Fitting a nanobody to ApaG

The chosen site on ApaG, a Co2+/Mg2+ efflux protein from Deinococcales, poses a mixed chemical problem. Its strands and loops present backbone groups and polar side chains that give up water when covered, and among them lie hydrophobic patches and charges of both signs. Which side chains should a nanobody bring to such a surface? All structures and binding outcomes here are computed predictions, and none has been measured.

The target sequence: MPEDFEITVHTQYLPERSSENHFVFVYFIRIENRGQETAQLLERHWLINDGEGRSMEVHGAGVVGEQPRFAPGGVFEYNSSVAVNSTPGVMRGTYTFALEGGERFEVLIPPFALRLPENLRELN

The starting nanobody: QVQLVESGGGLVQPGGRLRLSCAASGFTFDDYSFQWYRQSPGTERELVAAIDIVGGYTDYGDSVKGRFTISRDNAKTTVYLEMNSLKPEDTATYYCSAHDVANEYWGRGTQVTVSS

A model of the two together, with the target as the first chain:
């Protein structure tokens, strides 16, 4: 169930893909089922805010083209990219899972920042 | 306009080799992860291989592990699938896809037929 899933996230700023008012990040996500029931990740929902309060909302099937099934102890890792027009931004959201019997539940993704690394912030 | 164009499919004998290419245009190639999928008539589309945007992480479907290799060339904006030790079960239409946080793009596919 929701509390059985461990989600960890870290990000990386991509300066070579970024420009004025266009900041590109990769986020890396690890999802682990610490529970006793098999569940399949069906959908993702993101809310992405930039440093000036503008938002983008995303709904989609799966992650990176996959809907992984998580047996007890199962792990899935993936990464993807996002861009914001100003920093720091923040991402938050949910994954929707289904049990083998068809019951659906949502798992919260811990909010995480989209921010420039310390060396680029200190140079300003 | 966004395009993903697969090529390199064809007829090959069992045990043979093929290299598929996916040429991409109309978006920032370097910011996307890429996947190869395949589909035979009457079946669901299945993941064959995936490659990330950094770190060189790759993933493969169980039936192709050890035989297929995905790679990307950012300078040529092209993704490849090296297919070795081909089997009749590998016969399918192969599709390239690209994903970022919000966008999903698909090619039209290229046919691979493994037959004696």
């Amino acid at each position: 169930m929701p509390e059985d899933f461990e989600i960890t996230v870290h990000t990386q700023y991509l300066p070579e893909r970024s420009s004025e008012n266009h900041f590109v990040f990769v986020y890396f996500i690890r999802i682990e089922n610490r529970g006793q029931e098999t569940a399949q990740l069906l959908e993702r929902h993101w809310l992405i805010n930039d440093g000036e309060g503008r938002s983008m909302e995303v709904h989609g099937a799966g992650v990176v083209g996959e809907q992984p099934r998580f047996a007890p102890g199962g792990v899935f890792e993936y990464n993807s990219s996002v861009a914001v027009n100003s920093t720091p931004g923040v991402m938050r959201g949910t994954y929707t899972f289904a049990l083998e019997g068809g019951e659906r539940f949502e798992v919260l993704i811990p909010p995480f920042a989209l921010r420039l690394p310390e060396n680029l912030r200190e140079l300003n | 306009q966004v395009q993903l164009v697969e090529s390199g499919g064809g007829l090959v004998q069992p045990g043979g080799r093929l290299r598929l290419s996916c040429a991409a245009s109309g978006f920032t190639f370097d910011d996307y992860s890429f996947q190869w999928y395949r589909q035979s008539p009457g079946t669901e589309r299945e993941l064959v291989a995936a490659i990330d945007i950094v770190g060189g992480y790759t993933d493969y479907g169980d039936s192709v592990k050890g035989r297929f290799t995905i790679s990307r060339d950012n300078a040529k904006t092209t993704v490849y699938l090296e297919m070795n030790s081909l089997k009749p079960e590998d016969t399918a239409t192969y599709y390239c896809s690209a994903h970022d946080v919000a966008n999903e793009y698909w090619g039209r596919g290229t046919q691979v037929t493994v037959s004696s």

Numbering runs sequentially along each chain, with no antibody numbering scheme. Every replacement is in the binder, and each round is compared with the working design, the best so far. At the start, the binder meets the target through its three binding loops, CDR1, CDR2 and CDR3, and through framework residues Y37 and L47.

Q: Round 1 makes the replacement A102Q in CDR3. Is the variant likely to gain or lose affinity?

A: It is predicted to lose affinity. Binder A102 rests against target V58, and with glutamine the binder cannot be placed reliably. A longer, polar side chain may fit poorly beside that hydrophobic residue. Alanine stays.

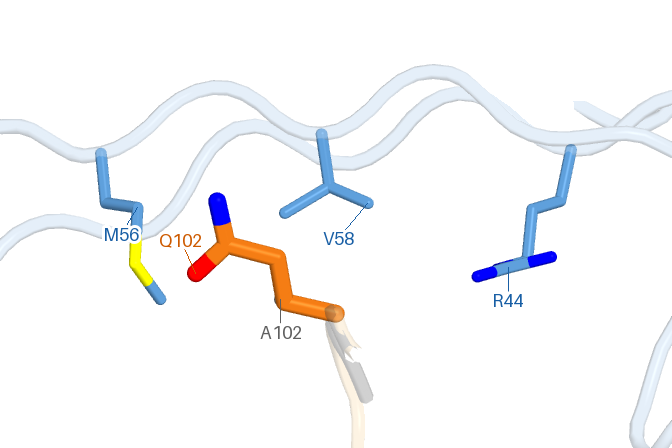
A102Q near target R44, M56 and V58, with the old side chain gray, the new one orange and target residues blue. Each close-up shows one of several predicted models, with close polar atoms joined by dashes; the description keeps to bonds found in a majority of the models.

Q: Does V101P, in CDR3, make the association less stable?

A: Yes, the modelled association becomes less stable. Binder V101 touches target Y27, W46, S81 and V82, while its backbone hydrogen-bonds to target R44, S80 and S81. The variant has no dependable structure, but proline lacks an amide hydrogen and restricts the backbone, so it plausibly disrupts this pairing.

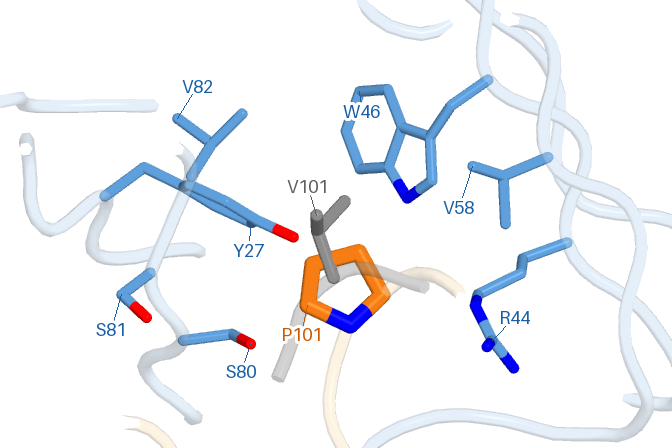
V101P with target Y27, R44, W46, S80, S81 and V82.

Q: Assess whether Q35M, in CDR1, damages binding.

A: It does; predicted binding suffers. Binder Q35 only grazes target V64, and the methionine variant's placement is uncertain. So faint a contact does not explain the loss. The starting sequence remains the working design.

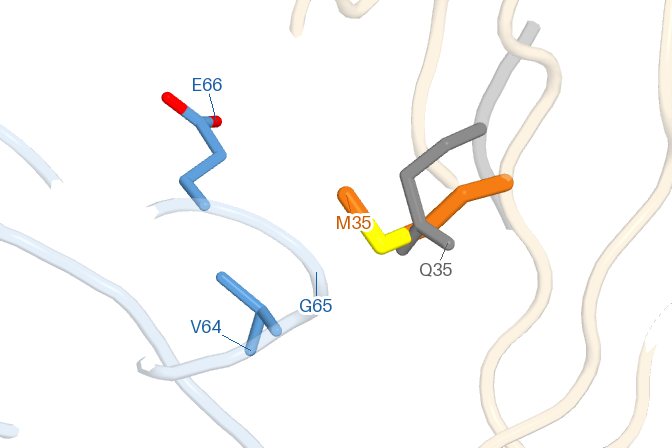
Q35M beside target V64, G65 and E66.

Q: Round 4 pairs D31L in CDR1 with V101A in CDR3. Is this predicted to strengthen or weaken binding?

A: It is predicted to strengthen it greatly, and both replacements enter the working design. Binder L31 keeps the aspartate's backbone hydrogen bond to target S81 and adds packing against target R17, V24 and S81. Binder A101 gives up valine's packing with target W46 and S81, but retains its backbone bonds and still touches target Y27 and V82.

Elsewhere, binder S33 and Q35 settle against target V64, with Q35 bonding to its backbone, while binder A102 leaves target V58. Leucine may cover more nonpolar surface and alanine may allow closer seating, but this round cannot divide the credit.

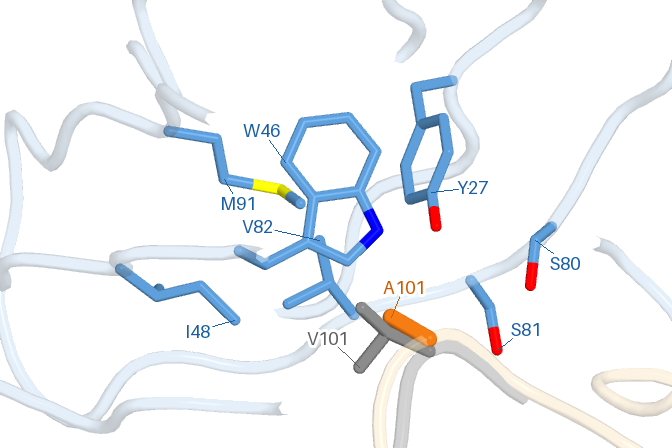
V101A among target Y27, W46, S80, S81 and V82.

Q: Suppose D30W is swapped into CDR1. Would that be an upgrade?

A: No, it is a large predicted downgrade. In the working design, binder D30 forms a salt bridge with target R17. Tryptophan removes the charge and adds bulk, and no trustworthy arrangement of the complex emerges. Either change could be responsible.

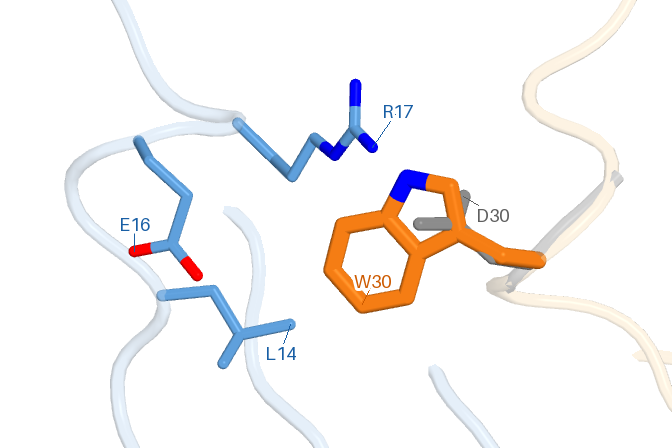
D30W near target L14, E16 and R17.

Q: If the binder carried D59L in CDR2, would binding get stronger?

A: No, it is expected to weaken sharply. Binder D59 lies against target E66, so removing one of these neighboring negative charges looks attractive. Yet the leucine variant cannot be positioned with confidence. A hydrocarbon may be a poor neighbor for glutamate, though the contacts do not show why aspartate is preferred.

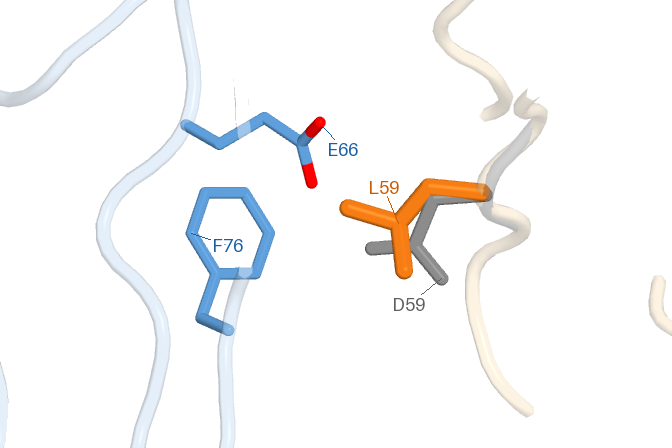
D59L, laid onto the earlier design's pose, with target E66 and F76.

Q: Is D100S, in CDR3, likely to gain or lose affinity?

A: A loss is predicted. Aspartate and serine alike only brush target R44, S80 and S81, but neighboring binder A101 loses its backbone hydrogen bond to target R44. Aspartate may help shape the loop, an indirect role that its own contacts would not reveal.

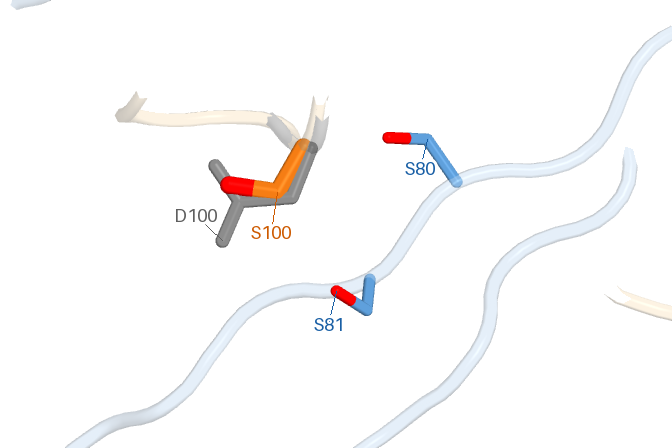
D100S beside target S80 and S81.

Q: Does D59Q, in CDR2, make the association less stable?

A: Yes, its computed stability falls. Glutamine replaces the like-charge contact with a hydrogen bond to target E66. Binder V54 also gains a backbone bond to target N79, while binder Q35 loses its packing against target V64. These mostly appealing changes do not account for the result, a reminder that added hydrogen bonds need not improve a design. D59 stays.

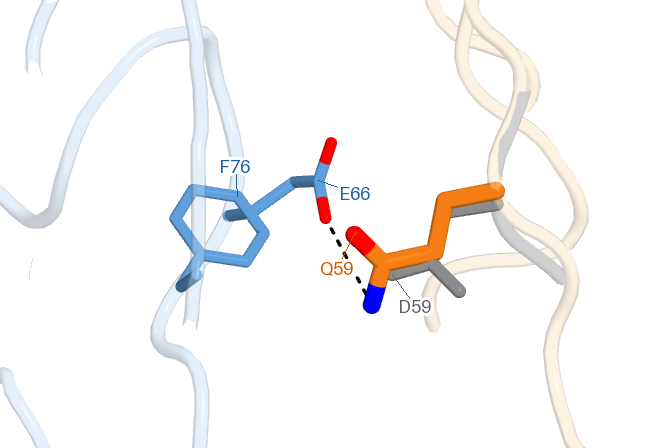
D59Q with target E66 and F76.

Q: Assess whether Q35Y, in CDR1, damages binding.

A: It does; predicted binding suffers badly. Binder Q35 now hydrogen-bonds to the backbone of target V64 and lies against target V64 and G65. With tyrosine, the binding geometry is unresolved. Since methionine also fared worse, the position seems to suit a slender side chain with an amide tip.

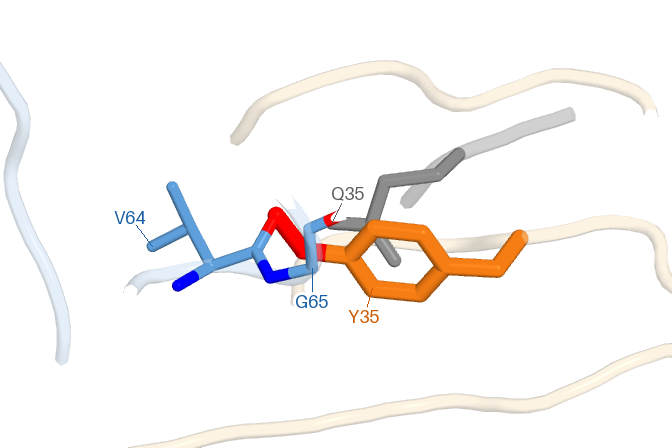
Q35Y beside target V64 and G65.

Q: Round 10 combines L31F in CDR1 with I53L in CDR2. Is the pair predicted to strengthen or weaken binding?

A: It is predicted to weaken it greatly. Binder L31 fits against target R17, V24 and S81, while binder I53 covers target V26, N79, S80 and S81. The variant yields no reliable complex. Both replacements preserve hydrophobic character, which suggests a problem of shape, but neither can be blamed alone.

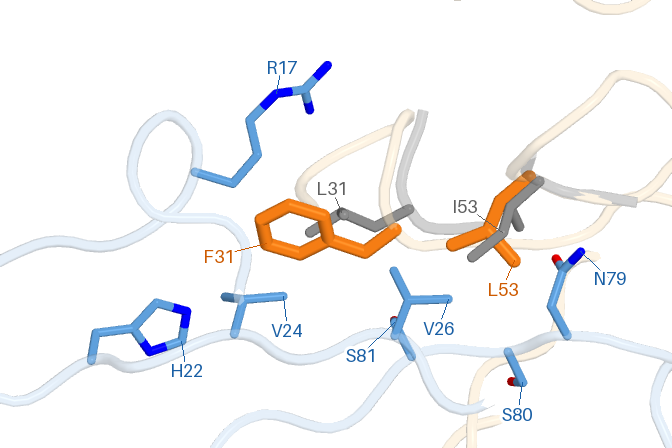
L31F and I53L with target R17, V24, V26, N79, S80 and S81.

Q: Suppose CDR1 takes D30Y. Would that be an upgrade?

A: No, the prediction is a steep downgrade. Tyrosine touches target R17 and hydrogen-bonds to it, but the salt bridge is gone. Together with the tryptophan result, this suggests that a neutral aromatic ring cannot stand in for a compact negative charge here.

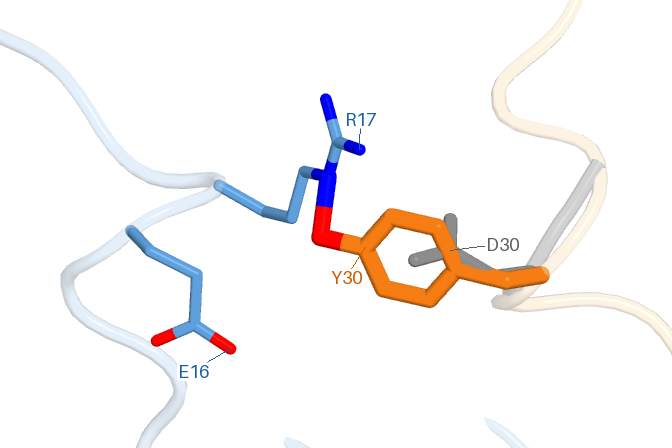
D30Y near target E16 and R17.

Q: If the binder carried L31Y in CDR1, would binding get stronger?

A: No, modelled binding weakens instead. Tyrosine keeps the backbone bond to target S81 and the contact with target R17, and reaches target L14, but gives up leucine's packing against target V24 and S81. Leucine's branched shape probably suits that patch better than a long, flat ring.

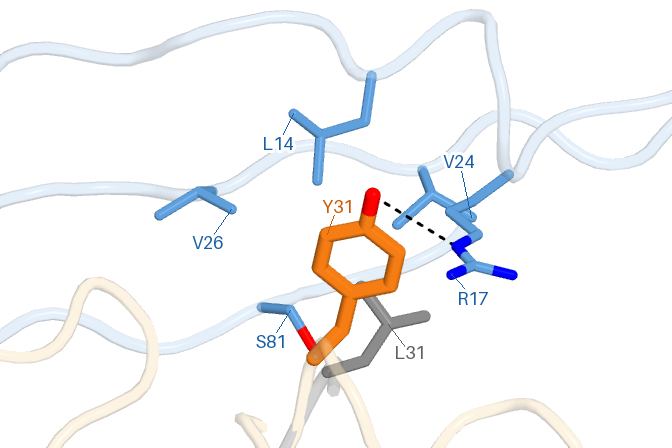
L31Y among target L14, R17, V24 and S81.

Q: Round 13 brings V54Y in CDR2 together with D100L in CDR3. Is affinity likely to rise or fall?

A: Predicted affinity falls a long way. Binder V54 leans on target F28, whereas binder D100 scarcely meets the target. The variant's position is too uncertain to read contacts from. Crowding by tyrosine, a disturbed CDR3 or both could be the cause.

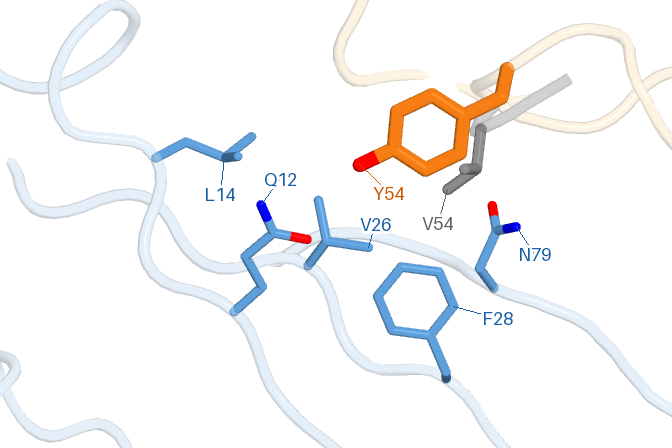
V54Y with target L14, V26, F28 and N79.

Q: Does I53S, in CDR2, make the association less stable?

A: Yes, it is predicted to be less stable. Isoleucine spreads across target V26, N79, S80 and S81 and makes a backbone hydrogen bond to that N79. Serine offers only hydrogen bonding to target N79, and binder D52 stops packing against the same residue. The lost surface coverage is a likely cost. The working design is still that of round 4.

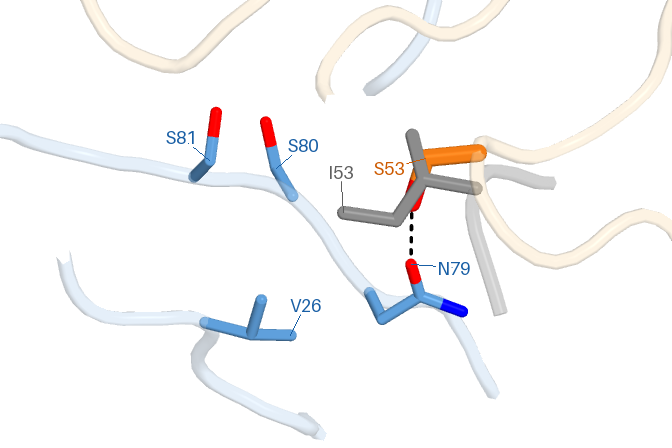
I53S beside target V26, N79, S80 and S81.

Q: Assess whether Y57K, in CDR2, damages binding.

A: It doesn't; predicted binding improves greatly, and K57 is carried forward. Tyrosine lies against target F76, while lysine only skims target F76 and E77. Binder V54 gains a backbone bond to target N79, and binder Q35 loses packing with target V64. The same shifts accompanied the unfavorable D59Q, so they are not a sufficient explanation. Positive charge may suit the neighborhood of target E77, although no salt bridge appears.

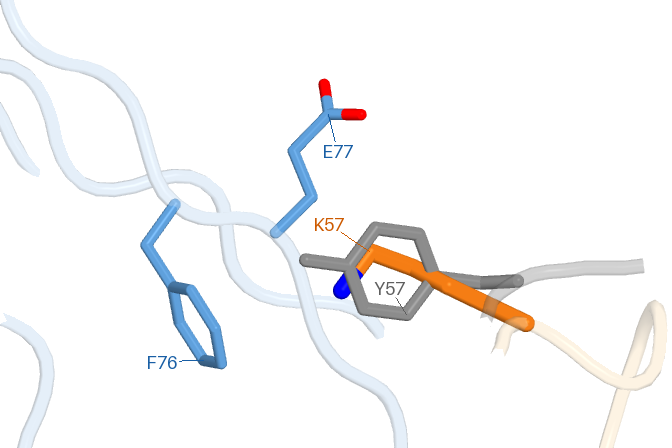
Y57K near target F76 and E77.

Q: Is D100T, in CDR3, predicted to strengthen or weaken binding?

A: It is predicted to weaken it severely. Threonine makes the same glancing approach to target R44, S80 and S81 as aspartate, so the contacts offer no explanation. Every variant lacking binder D100 has fared worse, which is consistent with a role in loop shape or electrostatics.

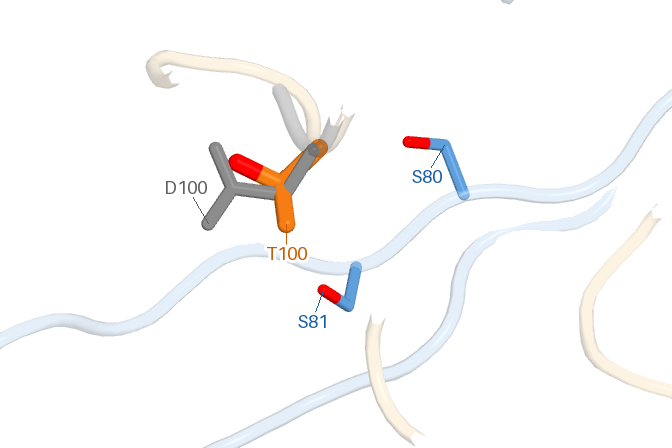
D100T beside target S80 and S81.

Q: Suppose D52Q is swapped into CDR2. Would that be an upgrade?

A: Yes, it is a predicted upgrade, and Q52 joins the working design. Aspartate touches and hydrogen-bonds to target N79 alone. Glutamine still bonds to that residue, adds hydrogen bonds to the backbone of target E77 and N79, and rests against target Y78. Its extra reach and an amide that both donates and accepts hydrogen bonds probably suit this strand.

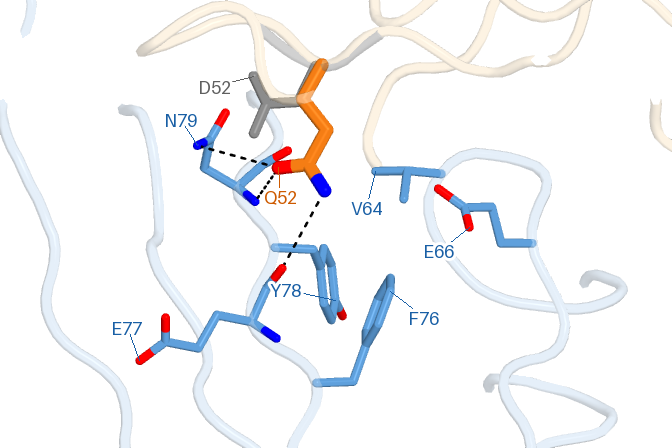
D52Q with target E77, Y78 and N79.

Q: If the binder carried L31D in CDR1, would binding get stronger?

A: No, it is expected to weaken, so leucine stays. Restoring aspartate preserves the backbone bond to target S81 but removes packing against target R17, V24 and S81. Binder D30 and I53 pick up contact with target R17 and S81 respectively, while binder A101 loses its backbone bond to target S80. This reversal supports a contribution from leucine itself, though the separate effect of V101A remains unknown.

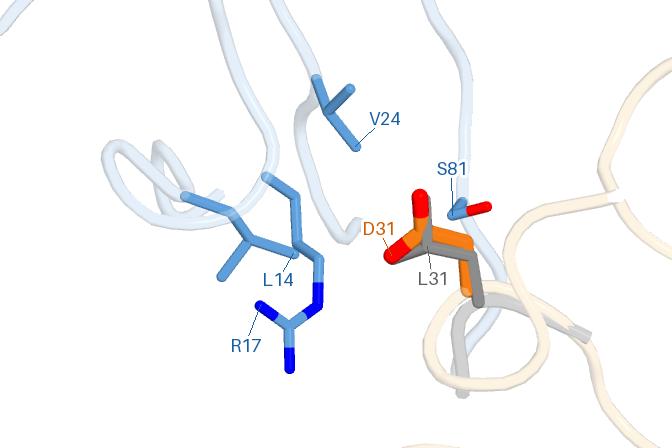
L31D among target L14, R17, V24 and S81.

The best design overall carries D31L, D52Q, Y57K and V101A. It is predicted to bind far better than the start, and its interface is modelled with confidence.

Its sequence: QVQLVESGGGLVQPGGRLRLSCAASGFTFDLYSFQWYRQSPGTERELVAAIQIVGGKTDYGDSVKGRFTISRDNAKTTVYLEMNSLKPEDTATYYCSAHDAANEYWGRGTQVTVSS

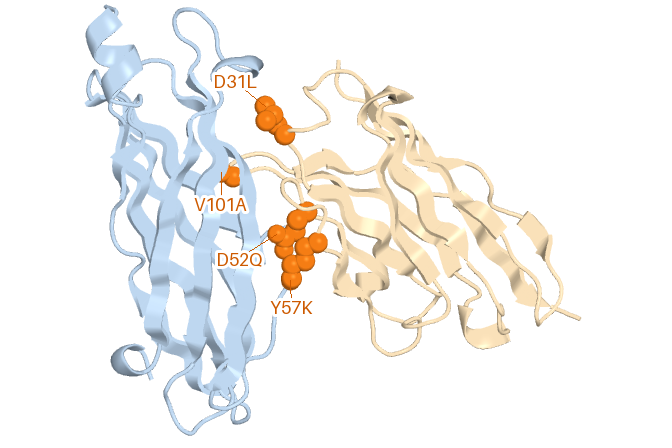
The whole final complex, with the target pale blue, the binder pale orange and side chains that differ from the start as orange spheres.

The predictions favor a binder that hydrogen-bonds to this target's backbone and covers the adjacent surface with modest aliphatic side chains. Along the target strand from E77 to V82, that means an amide at binder position 52, hydrophobic residues such as I53 and V54, and a small residue at 101 whose backbone is free to pair. At the target's V64 and G65 loop, binder Q35 and Y37 supply the hydrogen bonds. Around target R17 and V24, the preference is for a negative charge at binder position 30 and leucine at 31.

The predictions also favor lysine at binder position 57 and aspartate at 59 and 100, for reasons the contacts leave open. They argue against aromatic bulk at 30, 31 and 35, methionine at 35, serine at 53, proline at 101 and glutamine at 102, and against discarding an aspartate merely because it looks idle or sits near a like charge.